# A nanobody against DC-UbP/UBTD2, mutant by mutant

The starting design is a nanobody that sits against a mostly helical face of its target, a DC-UbP/UBTD2 N-terminal domain-containing protein from flowering plants (Mesangiospermae).

Target sequence: MGCIGSSQARNEGGAKRKKIMKPKPWAHTEPITRAQLTNMREEFWDTSPHYGGQREIWEALRAAAEADLKLAQTIVDSAGVIVQNRDLTLCWDERGARYELPRYVLSEPTNLIREEGQ

Starting nanobody: QVQLVETGGGLVQPGGSLRLSCTASGYTFNVLMMNWVRQAPGKGLEWLSGILIRVGIAYYVDSVKGRFTISRDNAKNTLYLQMNSLQPDDTAVYFCARLDRTEGYLEGQSYWGQGTQVTVSS

Folding the sequences together gives this model.
């Protein structure tokens, strides 16, 4: 009867911090422009927190996605983000809430349509 | 033209308190986060705390939680670090650092002040 919670013992340890890595290159199902990518990113960050999780964790993840690798690591560690996937695509908080980030908020696709920038 | 100036460092006895200030000038619309970082003698840089400018949410490393408080005054464009219960191993140069948004994943643009010395000595 009391064994249901035993699988959560690892959450109490709390201090094991996975080292974040740059994501592997990926291609979007179709080439997209930077404007389209920006719109997709804004839509994700504006809507996903409404479906669960803590504001502090969502804001930390957004900041980490926009920071350099060292600062991103520091942000997720200090916010109490539990990193499951080292590229930040799957994270949790200590309450067990799940945070799933699509690759497009974490990196650019290899088939991004480049506009004039000669 | 982004400039950060730290003040408020000095010599303090163990158990004492100091309040550091960082006055920012220049362009501010891209600012994501303002941070405090320190470097103890012979050691690397240690990030201590940061505050997200848009929402005011603050984060801390475990070693300073409960002792240090980051805050800001937007009217004065000033960032603060209230440091309480200081101990000798808090002795370091304390830097204010600004992180701006970039379009690249895990690629930040940061700006640094000159630093202010904090010495905790008994």
């Amino acid at each position: 009867m009391g064994c249901i919670g035993s699988s959560q013992a690892r959450n109490e340890g709390g201090a094991k911090r996975k080292k974040i890595m740059k994501p592997k290159p990926w291609a979007h199902t179709e080439p997209i422009t930077r404007a389209q990518l920006t719109n997709m990113r804004e839509e994700f960050w504006d809507t996903s927190p409404h479906y669960g999780g803590q504001r502090e964790i969502w804001e930390a993840l957004r900041a980490a996605a926009e920071a350099d690798l060292k600062l991103a690591q520091t942000i997720v560690d200090s916010a109490g983000v539990i990193v499951q996937n080292r590229d930040l695509t799957l994270c949790w908080d200590e309450r067990g809430a799940r945070y799933e980030l699509p690759r497009y908020v974490l990196s650019e696709p290899t088939n991004l349509i480049r506009e004039e920038g000669q | 033209q982004v400039q950060l100036v730290e003040t408020g460092g000095g010599l303090v006895q163990p158990g004492g308190s100091l309040r550091l200030s960082c006055t920012a000038s220049g362009y501010t619309f891209n600012v994501l986060m303002m941070n405090w970082v320190r470097q103890a003698p012979g050691k690397g840089l240690e990030w201590l705390s940061g505050i997200l400018i848009r929402v005011g949410i603050a984060y801390y490393v475990d070693s300073v939680k409960g002792r240090f408080t980051i805050s800001r005054d937007n009217a004065k464009n000033t960032l603060y670090l209230q440091m309480n219960s200081l101990q000798p191993d808090d002795t370091a140069v304390y830097f204010c650092a600004r992180l701006d948004r970039t379009e690249g994943y895990l690629e930040g643009q940061s700006y640094w002040g000159q630093g202010t010395q904090v010495t905790v000595s008994s």

The binder's CDR2 lies along target Arg55, Glu56, Glu59 and Ala60. CDR1 and framework Trp47 cover target Ala63, Glu66, Thr74, Ile75 and Ser78, while CDR3 reaches target Glu66, Ala67, Leu71 and more outlying residues. Numbering runs sequentially along each chain and follows no antibody scheme. Every structure and outcome here is a prediction, and none rests on a binding measurement.

Each mutant is made from, and compared with, the best design so far, called the incumbent.

## p.Glu107Tyr

Problem: What happens when an aromatic tyrosine replaces Glu107 in the binder's CDR3?

Solution: The calculation strongly disfavors this mutant. Glu107 only grazes target Lys22 and Ala67, yet with tyrosine the nanobody cannot be placed reliably. The ring may be too bulky for this part of the loop. The starting design remains the incumbent.

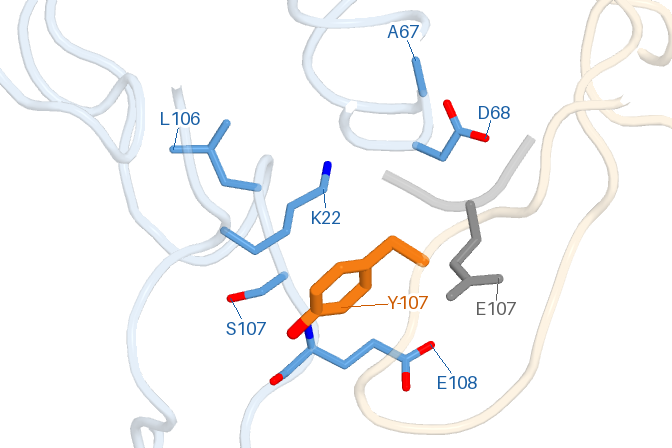
The p.Glu107Tyr site, with the old side chain in gray, the new one in orange and target residues, including Lys22, Ala67 and Asp68, in blue. In every panel, a dashed line is a polar contact in that particular model; the text counts only contacts that most of the models share.

## p.Gly108Pro

Problem: How does the binder fare with proline at neighboring Gly108?

Solution: It is far less likely to bind, by the model, and the mutation is dropped. Gly108 brushes target Glu66, Ala67 and Asp68, whereas the mutant has no dependable pose. Proline restricts the backbone and removes its amide hydrogen, which probably excludes a loop shape that glycine allows.

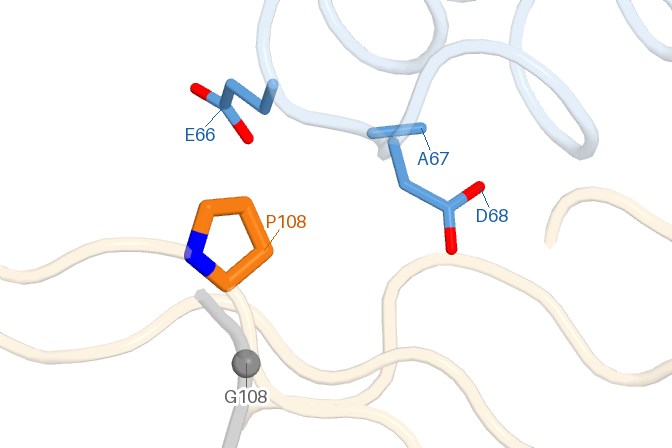
The p.Gly108Pro site beside target Glu66, Ala67 and Asp68.

## p.Glu107Gly/p.Gln109Phe

Problem: CDR3 takes glycine for Glu107 and phenylalanine for Gln109. What does the pair do?

Solution: The pair is strongly favored by the calculation, and both mutations are carried forward. Gln109 has no consistent partner, but Phe109 rests on target Leu71. Gly107 skims target Glu66, Ala67 and Asp68, where the glutamate skims Lys22 and Ala67.

The pose also shifts. Binder Leu32 trades target Ala63 for Arg62, binder Leu52 gains target Ala60, and binder Arg54 adds packing against target Glu59. Meanwhile, binder Trp47 and Ile57 lose target Ser78 and Glu59, respectively. Covering a leucine with a ring and removing a charge near acidic residues could both help, but neither mutation is tested alone.

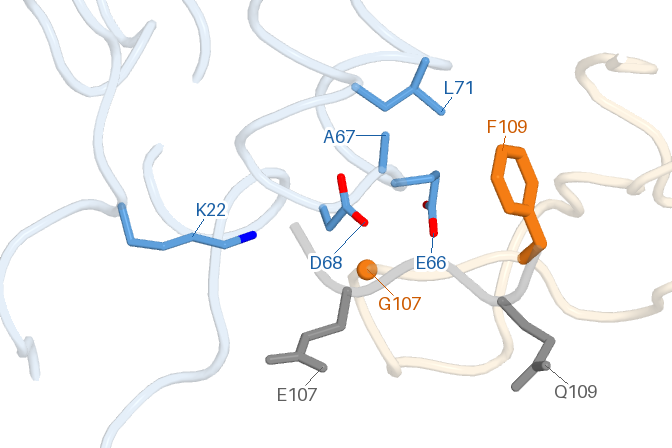
The p.Glu107Gly/p.Gln109Phe sites with target Lys22, Glu66, Ala67, Asp68 and Leu71.

## p.Leu52Ala

Problem: What follows from trimming CDR2 Leu52 to alanine?

Solution: By the model, binding becomes much less likely, so leucine stays. Leu52 lies against target Glu59 and Ala60, and with alanine no convincing complex emerges. A lone methyl group is presumably too short to reach this patch of helix.

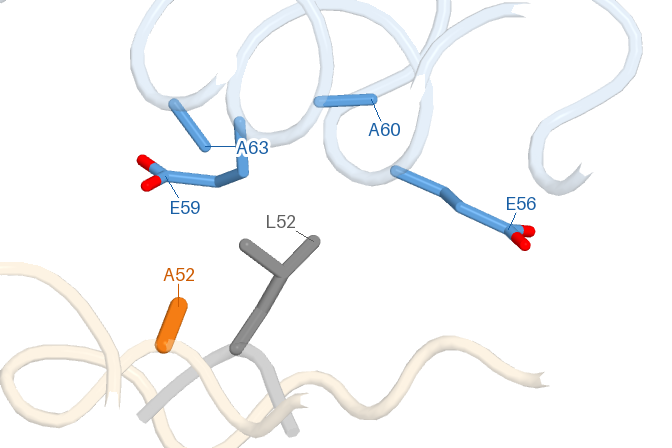
The p.Leu52Ala site facing target Glu56, Glu59, Ala60 and Ala63.

## p.Tyr59Phe

Problem: CDR2 Tyr59 loses its hydroxyl to become phenylalanine. How does the mutant compare?

Solution: It is more likely to bind, by the model, and becomes the incumbent. Tyr59 touches target Ser78 and Ala79, and Phe59 keeps both while adding target Ile75. The tyrosine's starting hydrogen bonds to the backbone of target Glu56 and Ala60 are already absent in the shifted pose, so a plain ring may better suit this largely nonpolar spot.

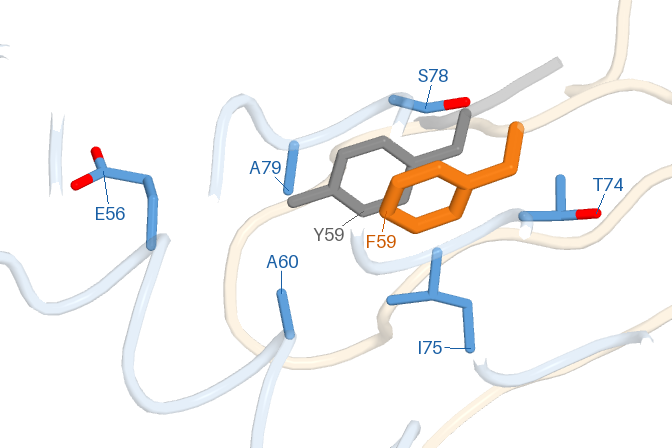
The p.Tyr59Phe site among target residues including Ile75, Ser78 and Ala79.

## p.Val55Arg

Problem: What is the effect of a long, positively charged arginine at CDR2 Val55?

Solution: The mutant is heavily disfavored by the calculation and is set aside. Val55 nestles against target Arg55, Glu56 and Glu59, while the mutant finds no trustworthy placement. Although the glutamates offer salt bridges in principle, crowding or repulsion from the target's own arginine may outweigh them.

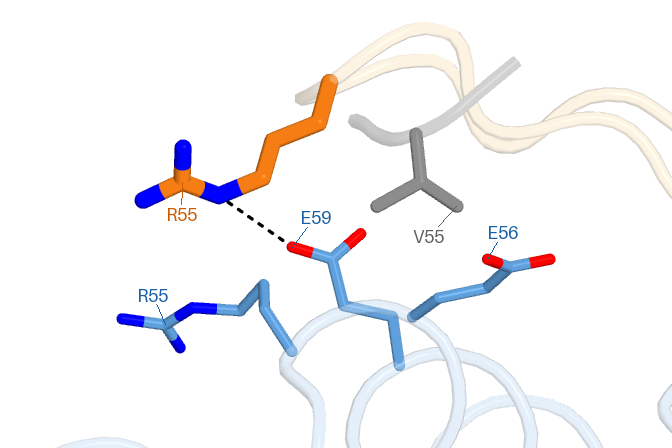
The p.Val55Arg site with target Arg55, Glu56 and Glu59.

## p.Leu99Ala/p.Glu103Trp

Problem: In CDR3, Leu99 shrinks to alanine while Glu103 grows to tryptophan. What is the net result?

Solution: This mutant is much less likely to bind, by the model, and neither mutation is kept. Leu99 covers target Ala63, Glu66 and Ala67, but Ala99 makes no lasting contact. Glu103 leans on target Arg34, which Trp103 hardly reaches. Binder Leu32 also exchanges target Glu66 for Ala63. Lost packing and lost charge attraction are both plausible costs, and this mutant cannot separate them.

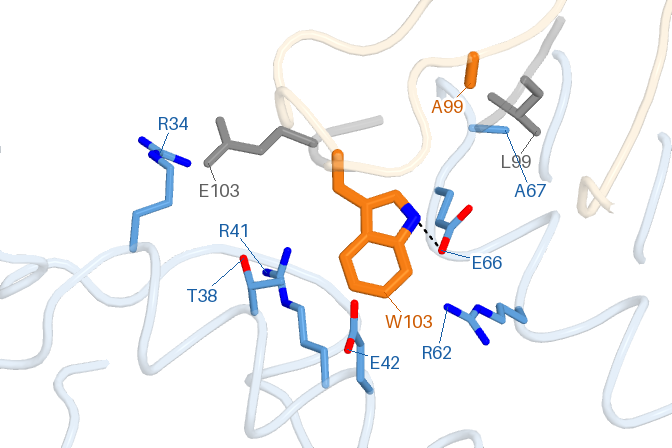
The p.Leu99Ala/p.Glu103Trp sites with target residues including Arg34, Glu66 and Ala67.

## p.Leu52Phe

Problem: How does a larger hydrophobic residue, phenylalanine, perform at CDR2 Leu52?

Solution: The calculation disfavors it sharply, and the incumbent stands. Leucine's fit against target Glu59 and Ala60 gives way to an uncertain pose. Since alanine also fares badly, the position seems to need a particular size and shape as well as nonpolar character.

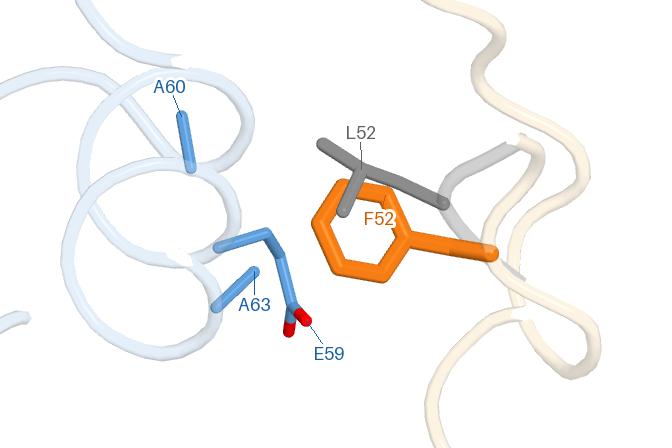
The p.Leu52Phe site against target Glu59, Ala60 and Ala63.

## p.Val55Thr

Problem: What happens when CDR2 Val55 becomes threonine, which has nearly the same shape?

Solution: Binding is far less likely, by the model, so valine is retained. Valine contacts target Arg55, Glu56 and Glu59, but the threonine mutant cannot be positioned with confidence. Valine probably lies on the hydrocarbon portions of these charged residues, where a hydroxyl is a poor substitute for a methyl.

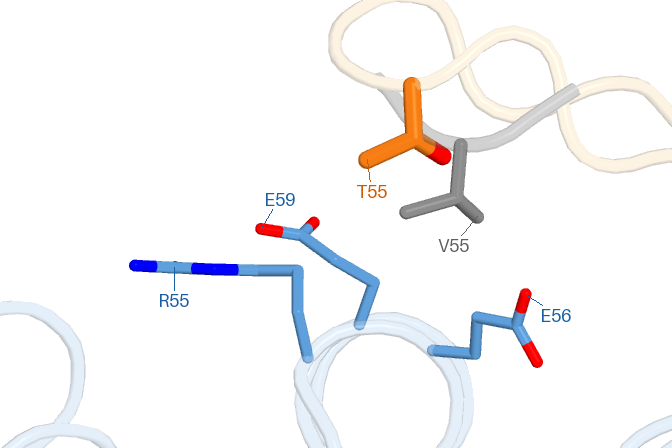
The p.Val55Thr site beside target Arg55, Glu56 and Glu59.

## p.Tyr105Arg

Problem: What does exchanging CDR3 Tyr105 for arginine do?

Solution: The mutant is about as likely to bind as the incumbent, by the model, and is not adopted. In this incumbent Tyr105 merely brushes target Glu66, and Arg105 is similarly distant from target Arg41 and Glu108. Neither side chain appears to contribute much.

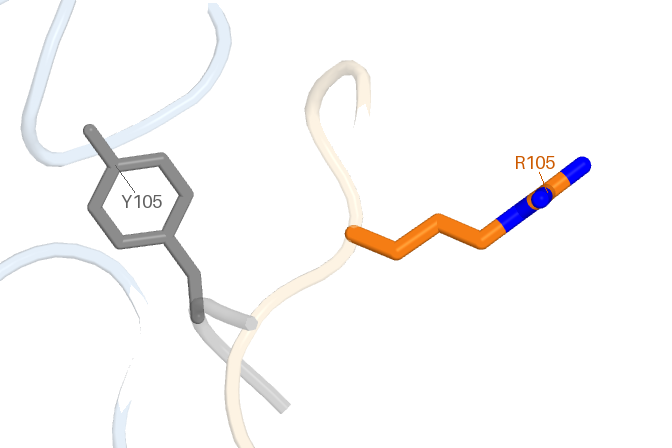
The p.Tyr105Arg site, with the old binder laid onto the new pose and no target residue near enough to draw.

## p.Ile57Thr

Problem: CDR2 Ile57 becomes the smaller, more polar threonine. How does the design respond?

Solution: The calculation favors this mutant, which takes over as incumbent. Ile57 presses against target Glu56, whereas Thr57 only grazes it, and binder Met33 gains contact with target Leu71. Withdrawing a greasy group from an acidic residue may let the interface settle better, though the contacts do not establish this.

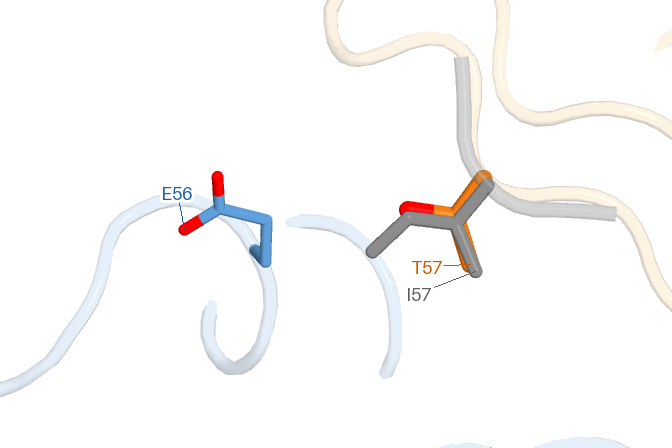
The p.Ile57Thr site next to target Glu56.

## p.Leu99Ala

Problem: What does alanine at CDR3 Leu99 do as a single mutation?

Solution: It makes the nanobody less likely to bind, by the model, and is discarded. Packing against target Ala63, Glu66 and Ala67 disappears, and binder Gly107 loses a backbone hydrogen bond to target Glu66. Binder Leu32 again swaps target Glu66 for Ala63, while binder Arg54 is no longer near the like charge of target Arg62.

Leucine thus seems both to cover the target and to brace the loop. The penalty is milder than for the earlier pair, hinting that Trp103 adds its own cost, although the incumbents differ.

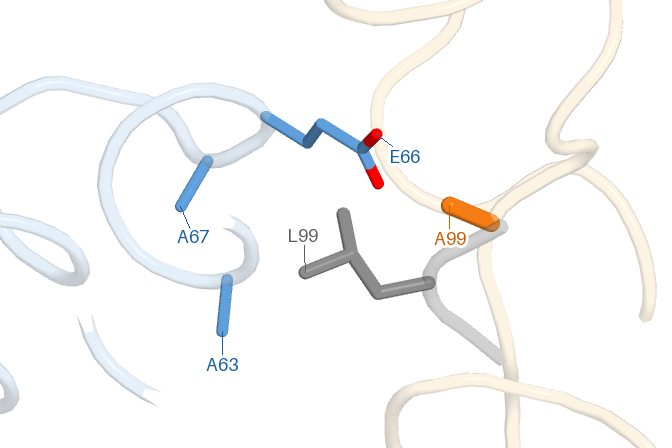
The p.Leu99Ala site with target Ala63, Glu66 and Ala67.

## p.Thr102Tyr

Problem: How does tyrosine compare with threonine at CDR3 position 102?

Solution: The calculation has no clear preference, so threonine stays. The backbone of Thr102 hydrogen-bonds to target Glu66, while Tyr102 instead rests against target Thr38. One interaction may roughly pay for the other.

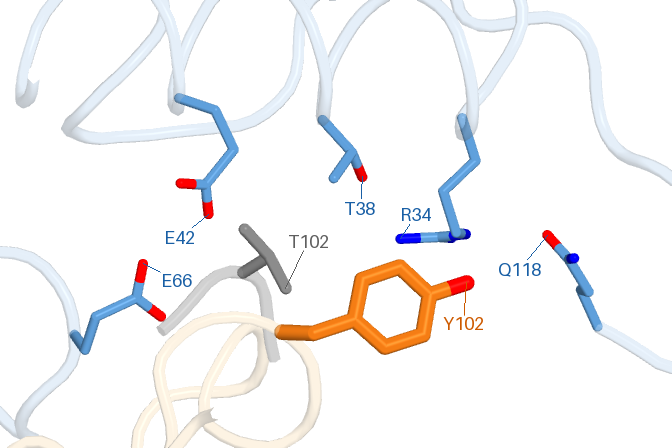
The p.Thr102Tyr site with target residues including Thr38 and Glu66.

## p.Arg101His

Problem: What results when histidine replaces CDR3 Arg101?

Solution: The mutant is neither favored nor disfavored by the calculation, and the incumbent holds. Arg101 now forms a salt bridge with target Glu42 but also lies against the positively charged target Arg62. His101 gives up the bridge and hydrogen-bonds to that arginine. The lost attraction is perhaps offset by the new bond and reduced repulsion.

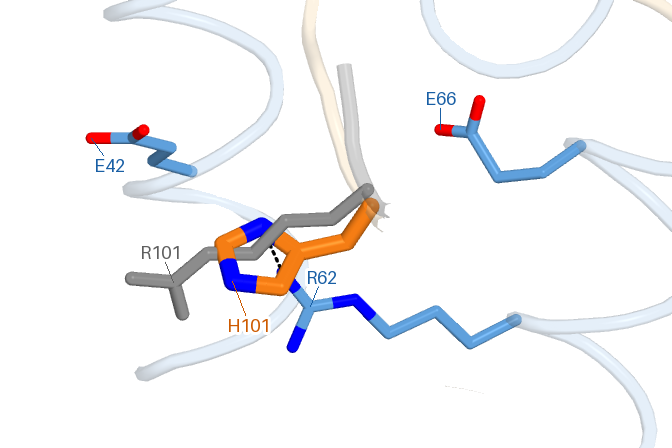
The p.Arg101His site among target Glu42, Arg62 and Glu66.

## p.Val55Thr in the Thr57 background

Problem: With binder Thr57 now present, how does threonine fare at CDR2 Val55?

Solution: It is again strongly disfavored by the calculation, and valine remains. This time a pose is available: Thr55 keeps valine's contacts with target Glu56 and Glu59 but loses target Arg55. That fits the idea that both of valine's methyl groups are useful here.

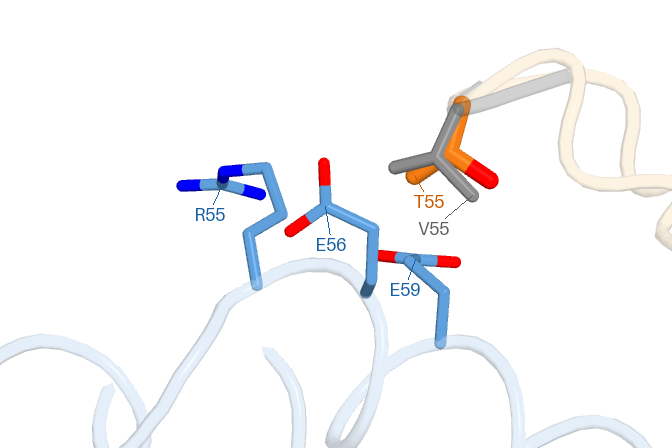
The p.Val55Thr site facing target Arg55, Glu56 and Glu59.

## p.Tyr105Gly

Problem: What if CDR3 Tyr105 loses its whole side chain to become glycine?

Solution: By the model, the likelihood of binding is essentially unchanged, and the mutation is not taken up. In this incumbent Tyr105 lies against target Lys22, Leu106 and Ser107, while Gly105 only skims target Arg41 and Glu66. The ring's partners vary between incumbents and arginine is also tolerated, suggesting that its contacts are dispensable.

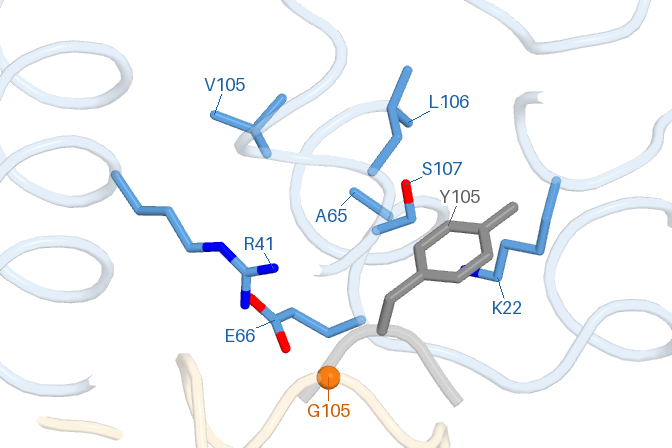
The p.Tyr105Gly site with target residues including Lys22, Arg41, Glu66, Leu106 and Ser107.

## p.Leu52Ser

Problem: How does a small, polar serine do in place of CDR2 Leu52?

Solution: The mutant is far less likely to bind, by the model, and leucine is kept. Without the leucine that covers target Glu59 and Ala60, no reliable arrangement is found. Serine probably shares alanine's short reach, with the added cost of burying a hydroxyl.

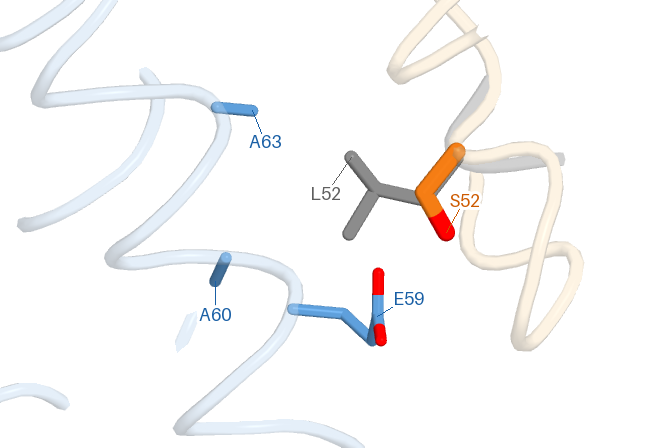
The p.Leu52Ser mutant laid onto the earlier design's pose, with target Glu59, Ala60 and Ala63.

## The resulting design

The best design overall carries p.Ile57Thr/p.Tyr59Phe/p.Glu107Gly/p.Gln109Phe. The calculation strongly favors it over the start and predicts its interface with confidence.

Final nanobody: QVQLVETGGGLVQPGGSLRLSCTASGYTFNVLMMNWVRQAPGKGLEWLSGILIRVGTAFYVDSVKGRFTISRDNAKNTLYLQMNSLQPDDTAVYFCARLDRTEGYLGGFSYWGQGTQVTVSS

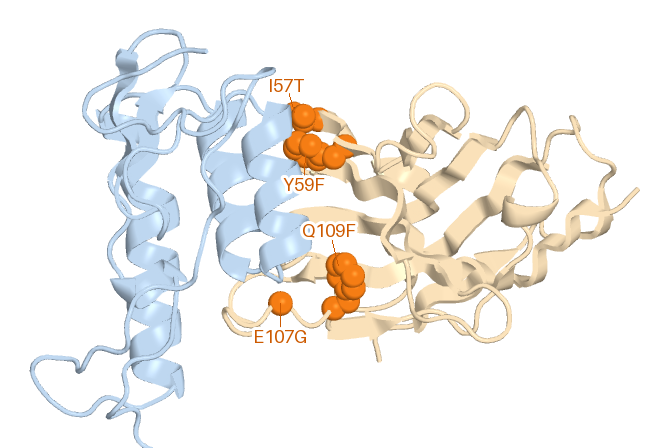
The whole final complex, with the target in pale blue, the binder in pale orange and side chains that differ from the start as orange spheres.

## What this target wants from a binder

The predictions favor closely fitted nonpolar side chains, even along the charged helix that runs from target Arg55 to Glu66. Binder Leu52 and Val55 tolerate none of the replacements tried, and binder Leu99 supplies the reach to cover target Ala63, Glu66 and Ala67. On the neighboring helix, phenylalanine at binder position 59 suits target Ile75, Ser78 and Ala79. Binder Phe109, on target Leu71, is favored together with Gly107, and threonine is preferred to isoleucine at binder position 57.

In the final model, CDR3 holds target Glu66 through the backbones of binder Thr102, Gly104 and Gly107. Binder positions 101, 102 and 105 accept the alternatives tried with little predicted effect.

In the binder, the predictions argue against shrinking or enlarging Leu52, putting a polar or charged residue at Val55, trimming Leu99, and placing tyrosine at 107 or proline at 108.